# Fitting a minibinder to a bacterial aminopeptidase P family protein

A lysine stands out on one helix of our target, a bacterial protein of the aminopeptidase P family. It offers a partner a charged tip and a long hydrocarbon stem, and beside it lie a proline and a second helical stretch bearing arginines and tyrosines. Our binder is a helical minibinder of 68 residues.

The target sequence is: MKAAEKRVQVLRNYMADKGLDLCVLSSPENMQYFSGFQAITYTRPILFVVTGTETHLIVPALEEDHASLGSTVVEHLHVYYEHPEKAIGNPSAFEILKSLGAKKANPSVGAEFSALSLKNAGMYESWGWKLQDISPQVTVWRAVKDELEKEYIREAGKLCQFAFGVSLDNGRAGITELEFEQFGTTALYNKISGNYPYVFSSPNCFTPSGVERTNMPHVFSGNRKFEKGDMVIHVRKPAINGYHGELERSFFIGKPNPKAEHAFLAMLEAQTAVMDAIRPGVTCSQMDKVGRDVLRRHGYADYAIHRIGHGQGLGRHEEPYLIYNSDLVLQEGMVFTVEPGIYIPGVGGFRHSDTLIITKDGYENTTEFKRELRDLILD

The starting binder is: GYEKLFEDSELFDQFVRTAEEKFGDGNGDFEEANELIVPFMVKPDSPENQQFLAEVMAADPELAAELS

Computed backbone of the complex, before any changes:
């Protein structure tokens, strides 16, 4: 509740400093960040507008009730119509938006250049609007989580641990990737369908299994059956009130062959080394180097084909990115994954991911779970 | 044959230790050995990797006997 009010005030202070007359938030993530409204924006414009003194939300009629119940910081709800009985003779979403900037002929307007289409930018400029990009500054604000954001991420982590544990307890040769997911997901839904005070969304799972499929980091789960000797990567990325957690583990159906064991242990050592080095004051590139150096020493440099981690929050991926060329300094309240992965042709893919919150002196692991080889060999 | 290495963890571990001793720098830095081990794991039948295997077996006659 108070968090959204504070964020609007922070935005207004920034607007005053930069000479902005209004800001237009069109991305679902930033709209939620500033308004609390969890928008689903297929093709219809939904726009949150902040002036020096007012807040406005522009929605299509089918979203009116959701918008009126979903935010406490929206002072003015504007509804536009797409059915002719009300659309004809009433303003469109963009006619409403234009009117909000009409106090000046050439207002200075903050917009999200990372999300704003070239078409819409051109339309705003045709009204005489002078656009400034607010995306970089919002990225900086969102990277450092407040206590409520951390609580949502912790809750997402708890659901990861619970659902993962149930799936893992039922993993065996002969079940499919989808059946494996279903064990944990069914239990999760049973757990939260009672008296649960959060909005759950994004039940995303990926469960590539075997040599070929684990070598595809982003592949949808299917009906491939687990076989004895398989490596499997199971991925859970639930969202709580829009905030994401992430837990990923490599595990095995029966004893791994020696190649797979060697690769798994190298990946685990890399993750451990990064987590042991994480603290306020280190840079993202330093943390990538720590993990990558371990993998290089074990002969896997050419197979470590992605960054070591990424930020979590309203975005599944956001700052900070633990990547070789980022000088961004990690600070208290930042939230990100540590997820070294290696993908070796003919051998398989191996990855662990844990979501960490930076604390005053180190970090809190929100997804602490089995990590060691002996605990990740299923009978 | 060398395929036993990929089926027997103890034998594989012996192979890795021998490769580390032969191709390591003596200071616990086994990067050079591992730069040979992993390509062997991926393409064991290539001439370069068969040469590497032969060098490890020459350094460890007990290992060589187990693979025959």
């Amino acid at each position: 509740m108070k968090a959204a009010e504070k964020r609007v005030q922070v935005l207004r202070n920034y607007m005053a400093d930069k000479g902005l007359d209004l800001c237009v938030l069109s991305s679902p993530e930033n709209m939620q960040y500033f308004s609390g409204f969890q928008a689903i924006t297929y093709t219809r414009p939904i726009l949150f507008v902040v002036t020096g003194t007012e807040t406005h939300l522009i929605v299509p009629a089918l979203e009116e009730d959701h918008a009126s119940l979903g935010s406490t910081v929206v002072e003015h709800l504007h509804v536009y119509y797409e059915h002719p009985e009300k659309a004809i003779g009433n303003p469109s979403a963009f006619e409403i938006l234009k009117s909000l900037g009409a106090k000046k002929a050439n207002p200075s307007v903050g917009a999200e250049f990372s999300a704003l289409s070239l078409k819409n930018a051109g339309m705003y400029e045709s009204w005489g609007w002078k656009l400034q990009d607010i995306s970089p500054q919002v990225t900086v604000w969102r990277a450092v989580k407040d206590e409520l954001e951390k609580e949502y991420i912790r809750e997402a982590g708890k659901l990861c641990q619970f659902a993962f544990g149930v799936s893992l307890d039922n993993g065996r040769a002969g079940i499919t990737e989808l059946e494996f997911e279903q064990f944990g997901t069914t239990a999760l839904y049973n757990k939260i369908s009672g008296n649960y005070p959060y909005v759950f969304s994004s039940p995303n799972c990926f469960t590539p299994s075997g040599v070929e499929r684990t070598n595809m980091p982003h592949v949808f789960s299917g009906n491939r059956k687990f076989e004895k000797g398989d490596m499997v990567i199971h991925v859970r990325k639930p969202a709580i009130n829009g905030y994401h957690g992430e837990l990923e583990r490599s595990f095995f159906i029966g004893k791994p062959n020696p190649k797979a064991e060697h690769a798994f242990l190298a990946m685990l050592e890399a993750q451990t080394a990064v987590m042991d080095a994480i603290r306020p004051g280190v840079t993202c590139s330093q943390m990538d180097k720590v993990g990558r150096d371990v993998l290089r020493r074990h002969g896997y440099a050419d197979y470590a084909i992605h960054r070591i981690g990424h930020g979590q929050g309203l975005g599944r991926h956001e700052e900070p990115y633990l990547i070789y060329n980022s000088d961004l300094v990690l600070q208290e309240g930042m939230v990100f994954t540590v997820e070294p992965g290696i993908y070796i042709p003919g051998v398989g893919g191996f990855r662990h991911s844990d979501t960490l919150i930076i604390t005053k002196d180190g970090y809190e692991n929100t997804t602490e779970f089995k990590r060691e080889l002996r605990d990740l060999i299923l009978d | 044959g060398y395929e036993k290495l990929f089926e027997d963890s103890e034998l594989f571990d012996q192979f890795v230790r021998t490769a580390e001793e032969k191709f390591g720098d003596g200071n616990g830095d086994f990067e050079e050995a591992n730069e040979l081990i992993v390509p062997f794991m991926v393409k064991p039948d290539s001439p370069e990797n068969q040469q590497f295997l032969a060098e490890v077996m020459a350094a460890d006659p007990e290992l060589a006997a187990e693979l025959s």

Nobody has measured binding here; every structure and outcome comes from computational prediction.

At the start, binder Phe6 rests against that lysine, Lys259, while binder Met41 touches it and makes a backbone hydrogen bond to it. Binder Phe12 lies on target Pro258 and His262. Along the binder's third helix, Glu31 meets target Arg296 and Arg297, Asn34 touches target His298 and hydrogen-bonds to the Arg297 backbone, and Val38 covers target Gly299, Tyr300 and Tyr303. This design is the current lead as we begin.

## 1. E20Q, D29N and S68N

If we built the mutant with E20Q, D29N and S68N, would it beat the current lead? Most likely yes, according to the prediction.

None of these binder positions, one in the second helix and two in loops, keeps up a contact with the target before or after. Together the replacements remove two negative charges, which might matter at a distance, but the contacts do not explain the gain. All three are carried forward.

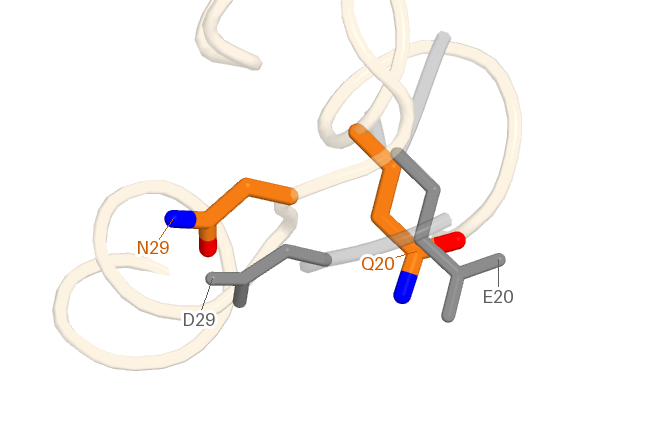
D29N and E20Q, with old side chains in gray and new ones in orange; target residues, blue in these close-ups, are here too distant to draw. Only one of the repeated predictions is pictured each time, with dashes for its possible hydrogen bonds; some don't hold up in repeat predictions, and the text doesn't count them.

## 2. F6V

Does the F6V mutant hold onto the target as well as the current lead? No, it is predicted to hold on far less well.

Valine in the binder's first helix still leans on target Lys259, and binder Phe12 now reaches that lysine too. Contact alone is apparently not enough: the phenyl ring may fit the lysine's stem in a way that a short, branched side chain cannot. We keep Phe6.

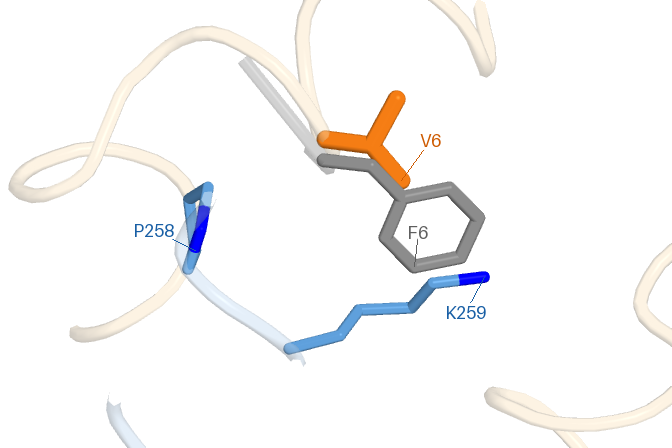
F6V beside target Pro258 and Lys259.

## 3. F30Y

Would the F30Y mutant be preferred over the current lead? No, neither is predicted to bind better.

Phe30, in a binder loop, has no lasting contact with the target, and tyrosine only grazes target Arg297. The added hydroxyl seems to find little to do, and Phe30 stays.

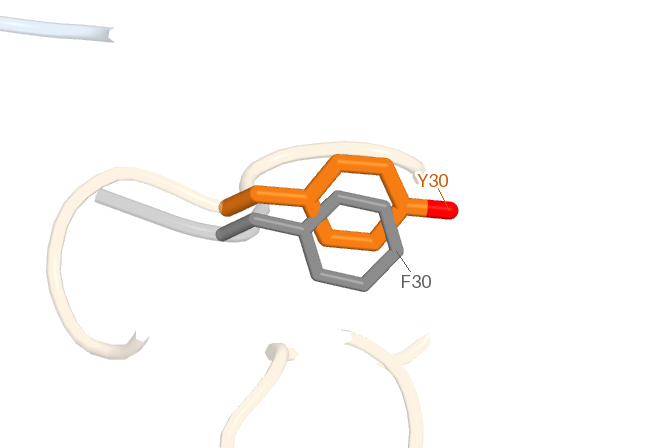
F30Y, with no target residue near enough to draw.

## 4. F6L, F12A and E31D

What verdict would you give F6L, F12A and E31D together? Unfavourable, for computed binding drops steeply.

These replacements take the rings away from target Lys259, Pro258 and His262, and shorten the acid beside target Arg296 and Arg297. The mutant cannot be placed reliably on the target, so we have no new contacts to read and cannot divide the blame. None is kept.

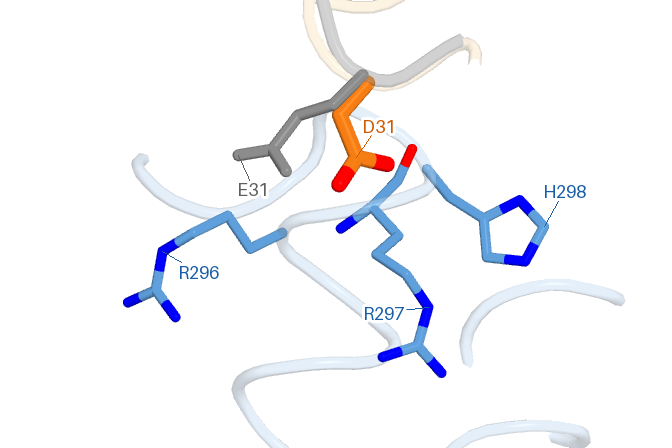
E31D, with the mutant laid onto the earlier design's pose, near target Arg296, Arg297 and His298.

## 5. M41K

Say we engineer M41K into the binder: gain, loss, or no real change? A large loss, as modelled.

Binder Met41 lies against target Lys259 and makes a backbone hydrogen bond to it. With lysine there, no trustworthy arrangement of the complex emerges. A plausible reading is that a positive charge is unwelcome beside another lysine, where a flexible, nonpolar side chain sits comfortably. Met41 remains.

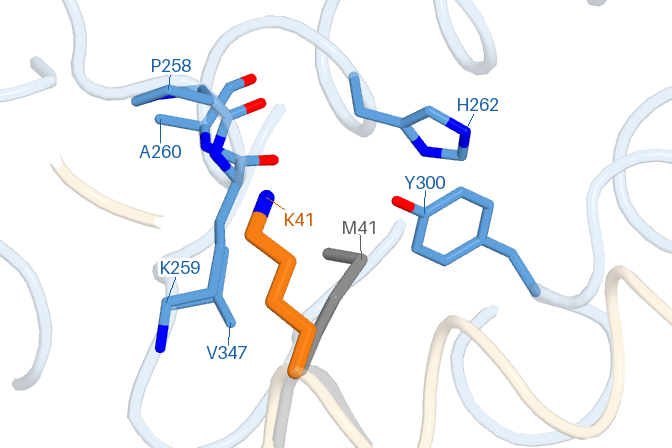
M41K, superimposed on the earlier design's pose, among target residues including Lys259, His262, Tyr300 and Val347.

## 6. Q20K, E32A and E35K

Would you class the mutant with Q20K, E32A and E35K as affinity-enhancing, affinity-reducing or neutral? Neutral, by prediction.

Binder positions 20 and 32 have no settled target contact in either form, and position 35 skims target Gly299 whether it is glutamate or lysine. A sizeable shift toward positive charge thus brings no net benefit here, and the current lead is unchanged.

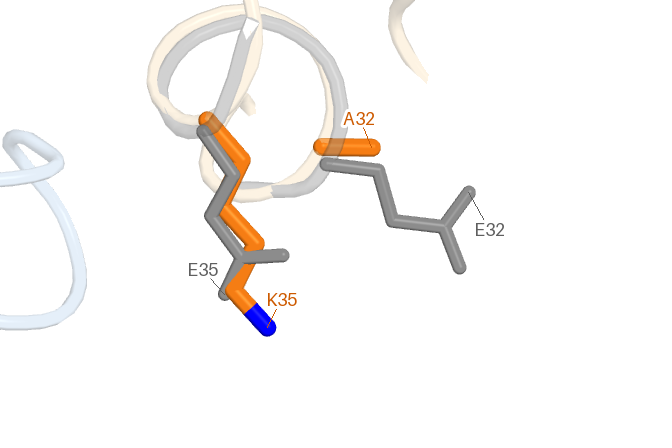
E35K and E32A, with no target residue within drawing range.

## 7. F6H, N34H and V42M

Assuming we made the mutant with F6H, N34H and V42M, would it outdo the current lead? Probably not; it is expected to fall far short.

Histidine puts a more polar ring at the position facing target Lys259, and a bulkier group where binder Asn34 hydrogen-bonds to the backbone of target Arg297. Methionine lengthens a residue that lightly touches target Tyr303, Ile344 and Pro345. Any of these could hurt, and the mutant's placement is too uncertain to say which. We set all three aside.

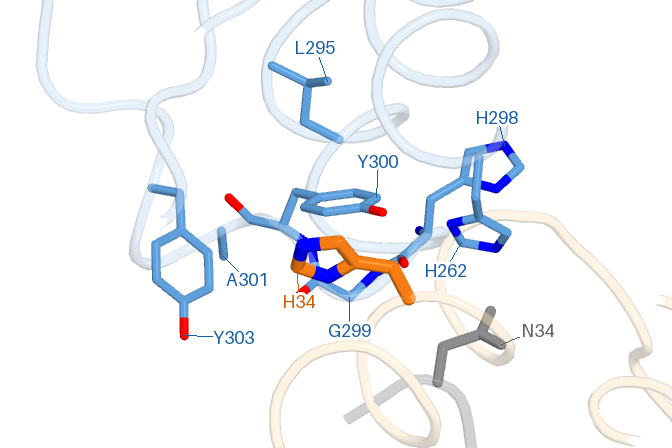
N34H, overlaid on the earlier design's pose, with target residues including His262, His298, Gly299 and Tyr300.

## 8. L5A, E7D and D8E

With L5A, E7D and D8E, does the binder grip the target as well as before? No, its modelled grip is much weaker.

All three original binder residues brush target Pro258. Afterwards Ala5 and Glu8 lose that touch, while Asp7 grazes target Asn257, Pro258 and Lys259. Binder Phe6, though unchanged, no longer rests on Lys259. Binder Phe12 gains contact with that lysine and Val42 settles against target Tyr303 and Pro345, without making up the loss. The neighbours of Phe6 may help position its ring, and we leave them as they are.

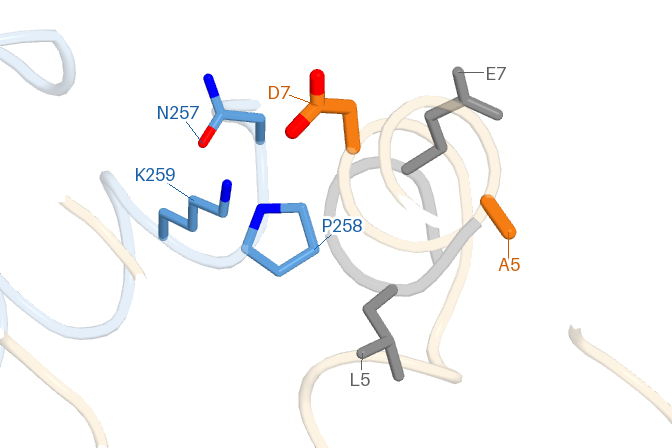
E7D and L5A near target Asn257, Pro258 and Lys259.

## 9. F6A

Would you choose the F6A mutant over the current lead for engaging the target? No, the current lead is predicted to bind far better.

Alanine gives up target Lys259 and only brushes Asn257 and Pro258. Again binder Phe12 picks up the lysine, and binder Val42 presses on target Tyr303 and Pro345. This suggests that the binder shifts when the ring's contact is lost, so new contacts need not mean improvement. Phe6 is retained.

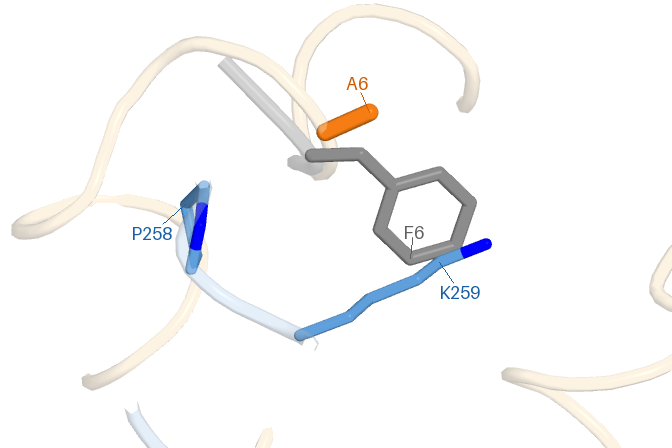
F6A next to target Pro258 and Lys259.

## 10. F6K, E31V and V38L

How would you judge F6K, E31V and V38L? Unfavourably, since predicted binding falls sharply.

The mutant has no dependable placement, so we can reason only from the old contacts. Lysine would bring like charge to target Lys259, valine removes the acid beside target Arg296 and Arg297, and leucine may crowd target Gly299, Tyr300 and Tyr303. Their effects cannot be separated, and none goes forward.

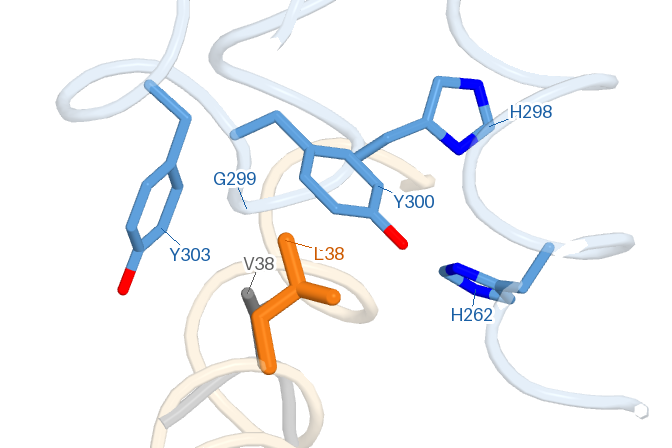
V38L, set onto the earlier design's pose, with target His262, His298, Gly299, Tyr300 and Tyr303.

## 11. F6Y

Suppose we introduce F6Y: does binding rise, fall or stay level? In the prediction it falls a long way.

Tyrosine keeps the ring and still lies against target Lys259, so the contacts do not account for the loss. Perhaps the hydroxyl is poorly accommodated. Taken with valine and alanine, this implies that the position needs the particular shape and nonpolar character of phenylalanine, which we keep.

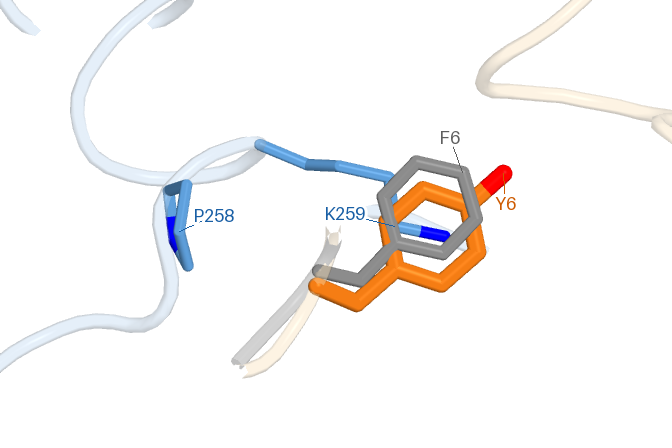
F6Y alongside target Pro258 and Lys259.

## 12. L5I, E32A and E35K

Is the mutant with L5I, E32A and E35K affinity-enhancing, affinity-reducing or neutral? It is computed to be affinity-enhancing.

The contacts offer no explanation: binder position 5 still brushes target Pro258, position 35 still skims target Gly299, and position 32 has no regular partner. E32A and E35K give no net change when accompanied by Q20K, so it is tempting to credit L5I. Yet Q20K could be masking a benefit, and no mutant tests L5I alone. All three replacements enter the current lead.

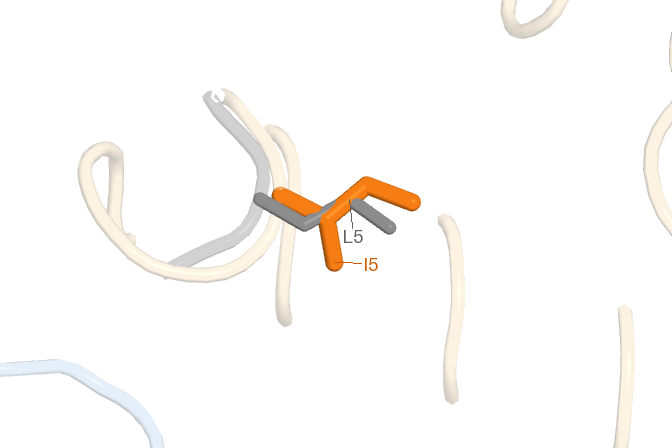
L5I, with no target residue close enough to show.

## 13. P39D

If the P39D mutant were built, would it bind better than the current lead? Most likely yes, the prediction says.

Pro39, in the binder's third helix, makes no sustained target contact, and aspartate just reaches target Tyr303. One helical turn away, however, binder Lys35 now forms a salt bridge with target Asp302. Proline lacks the backbone hydrogen that a helix normally uses for bonding, so replacing it may let the helix adjust and bring that lysine into range. P39D is carried forward.

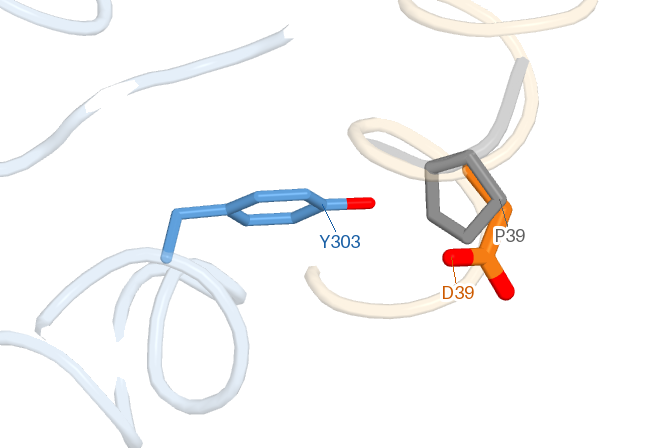
P39D beside target Tyr303.

## 14. D8A, S9F and E31L

Does the mutant with D8A, S9F and E31L hold the target as well as the current lead? No, it is expected to hold much less well.

Binder position 8 still grazes target Pro258. Binder Phe9 lies firmly against target Asn257, Pro258 and Glu261, where serine makes only glancing contact with the latter two. Binder Leu31 keeps target Arg296 but loses Arg297. Removing an acid beside two arginines is a plausible cost, though the bulky new ring or the loss of Asp8 could also be responsible. We adopt none of them.

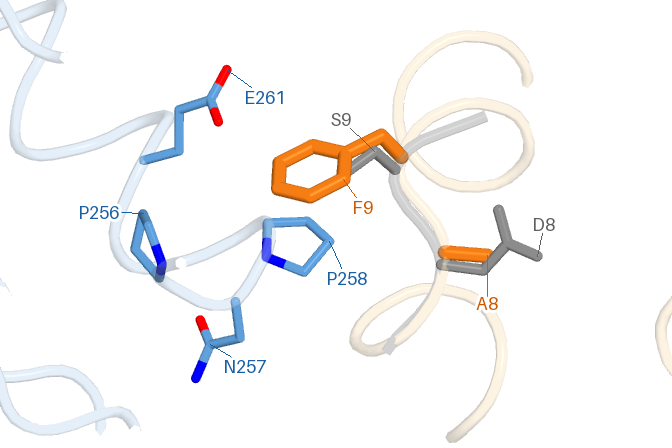
S9F and D8A near target Pro256, Asn257, Pro258 and Glu261.

## What the target asks of a binder

The best design overall is mutant 13, which carries L5I, E20Q, D29N, E32A, E35K, P39D and S68N. It is predicted to bind far better than the start, and its interface is modelled with confidence.

Its sequence is: GYEKIFEDSELFDQFVRTAQEKFGDGNGNFEAANKLIVDFMVKPDSPENQQFLAEVMAADPELAAELN

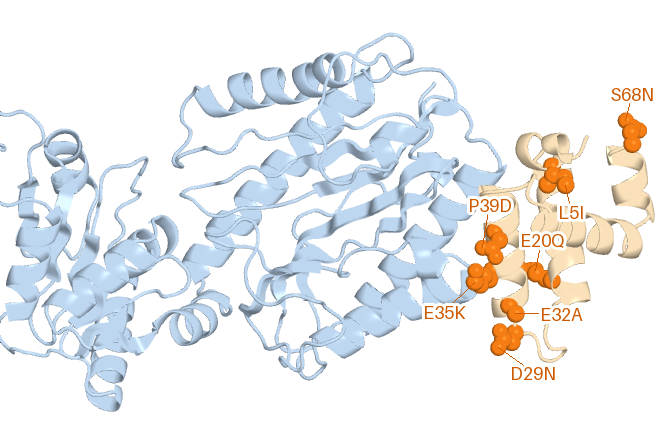
The whole final complex, with the target in pale blue, the binder in pale orange and side chains that differ from the start as orange spheres.

Around target Lys259, the predictions favor nonpolar side chains: phenylalanine at binder position 6, and methionine at 41, which in the final design also meets target Tyr300 and Val347. Single replacements support both choices. They also favor aspartate over proline at binder position 39, with Lys35 available to pair with target Asp302.

The rest of the interface uses the ring of binder Phe12 on target Pro258 and His262, acidic Glu31 beside target Arg296 and Arg297, the amide of Asn34 at the Arg297 backbone, and compact Val38 over target Gly299, Tyr300 and Tyr303. These preferences are less certain, because those binder positions change only in combination with others.

The predictions argue against shrinking Phe6 or adding a hydroxyl to it, putting lysine at position 41, or replacing several interface residues at once. They favor keeping the central contacts intact and adjusting the residues outside them, with care near Phe6.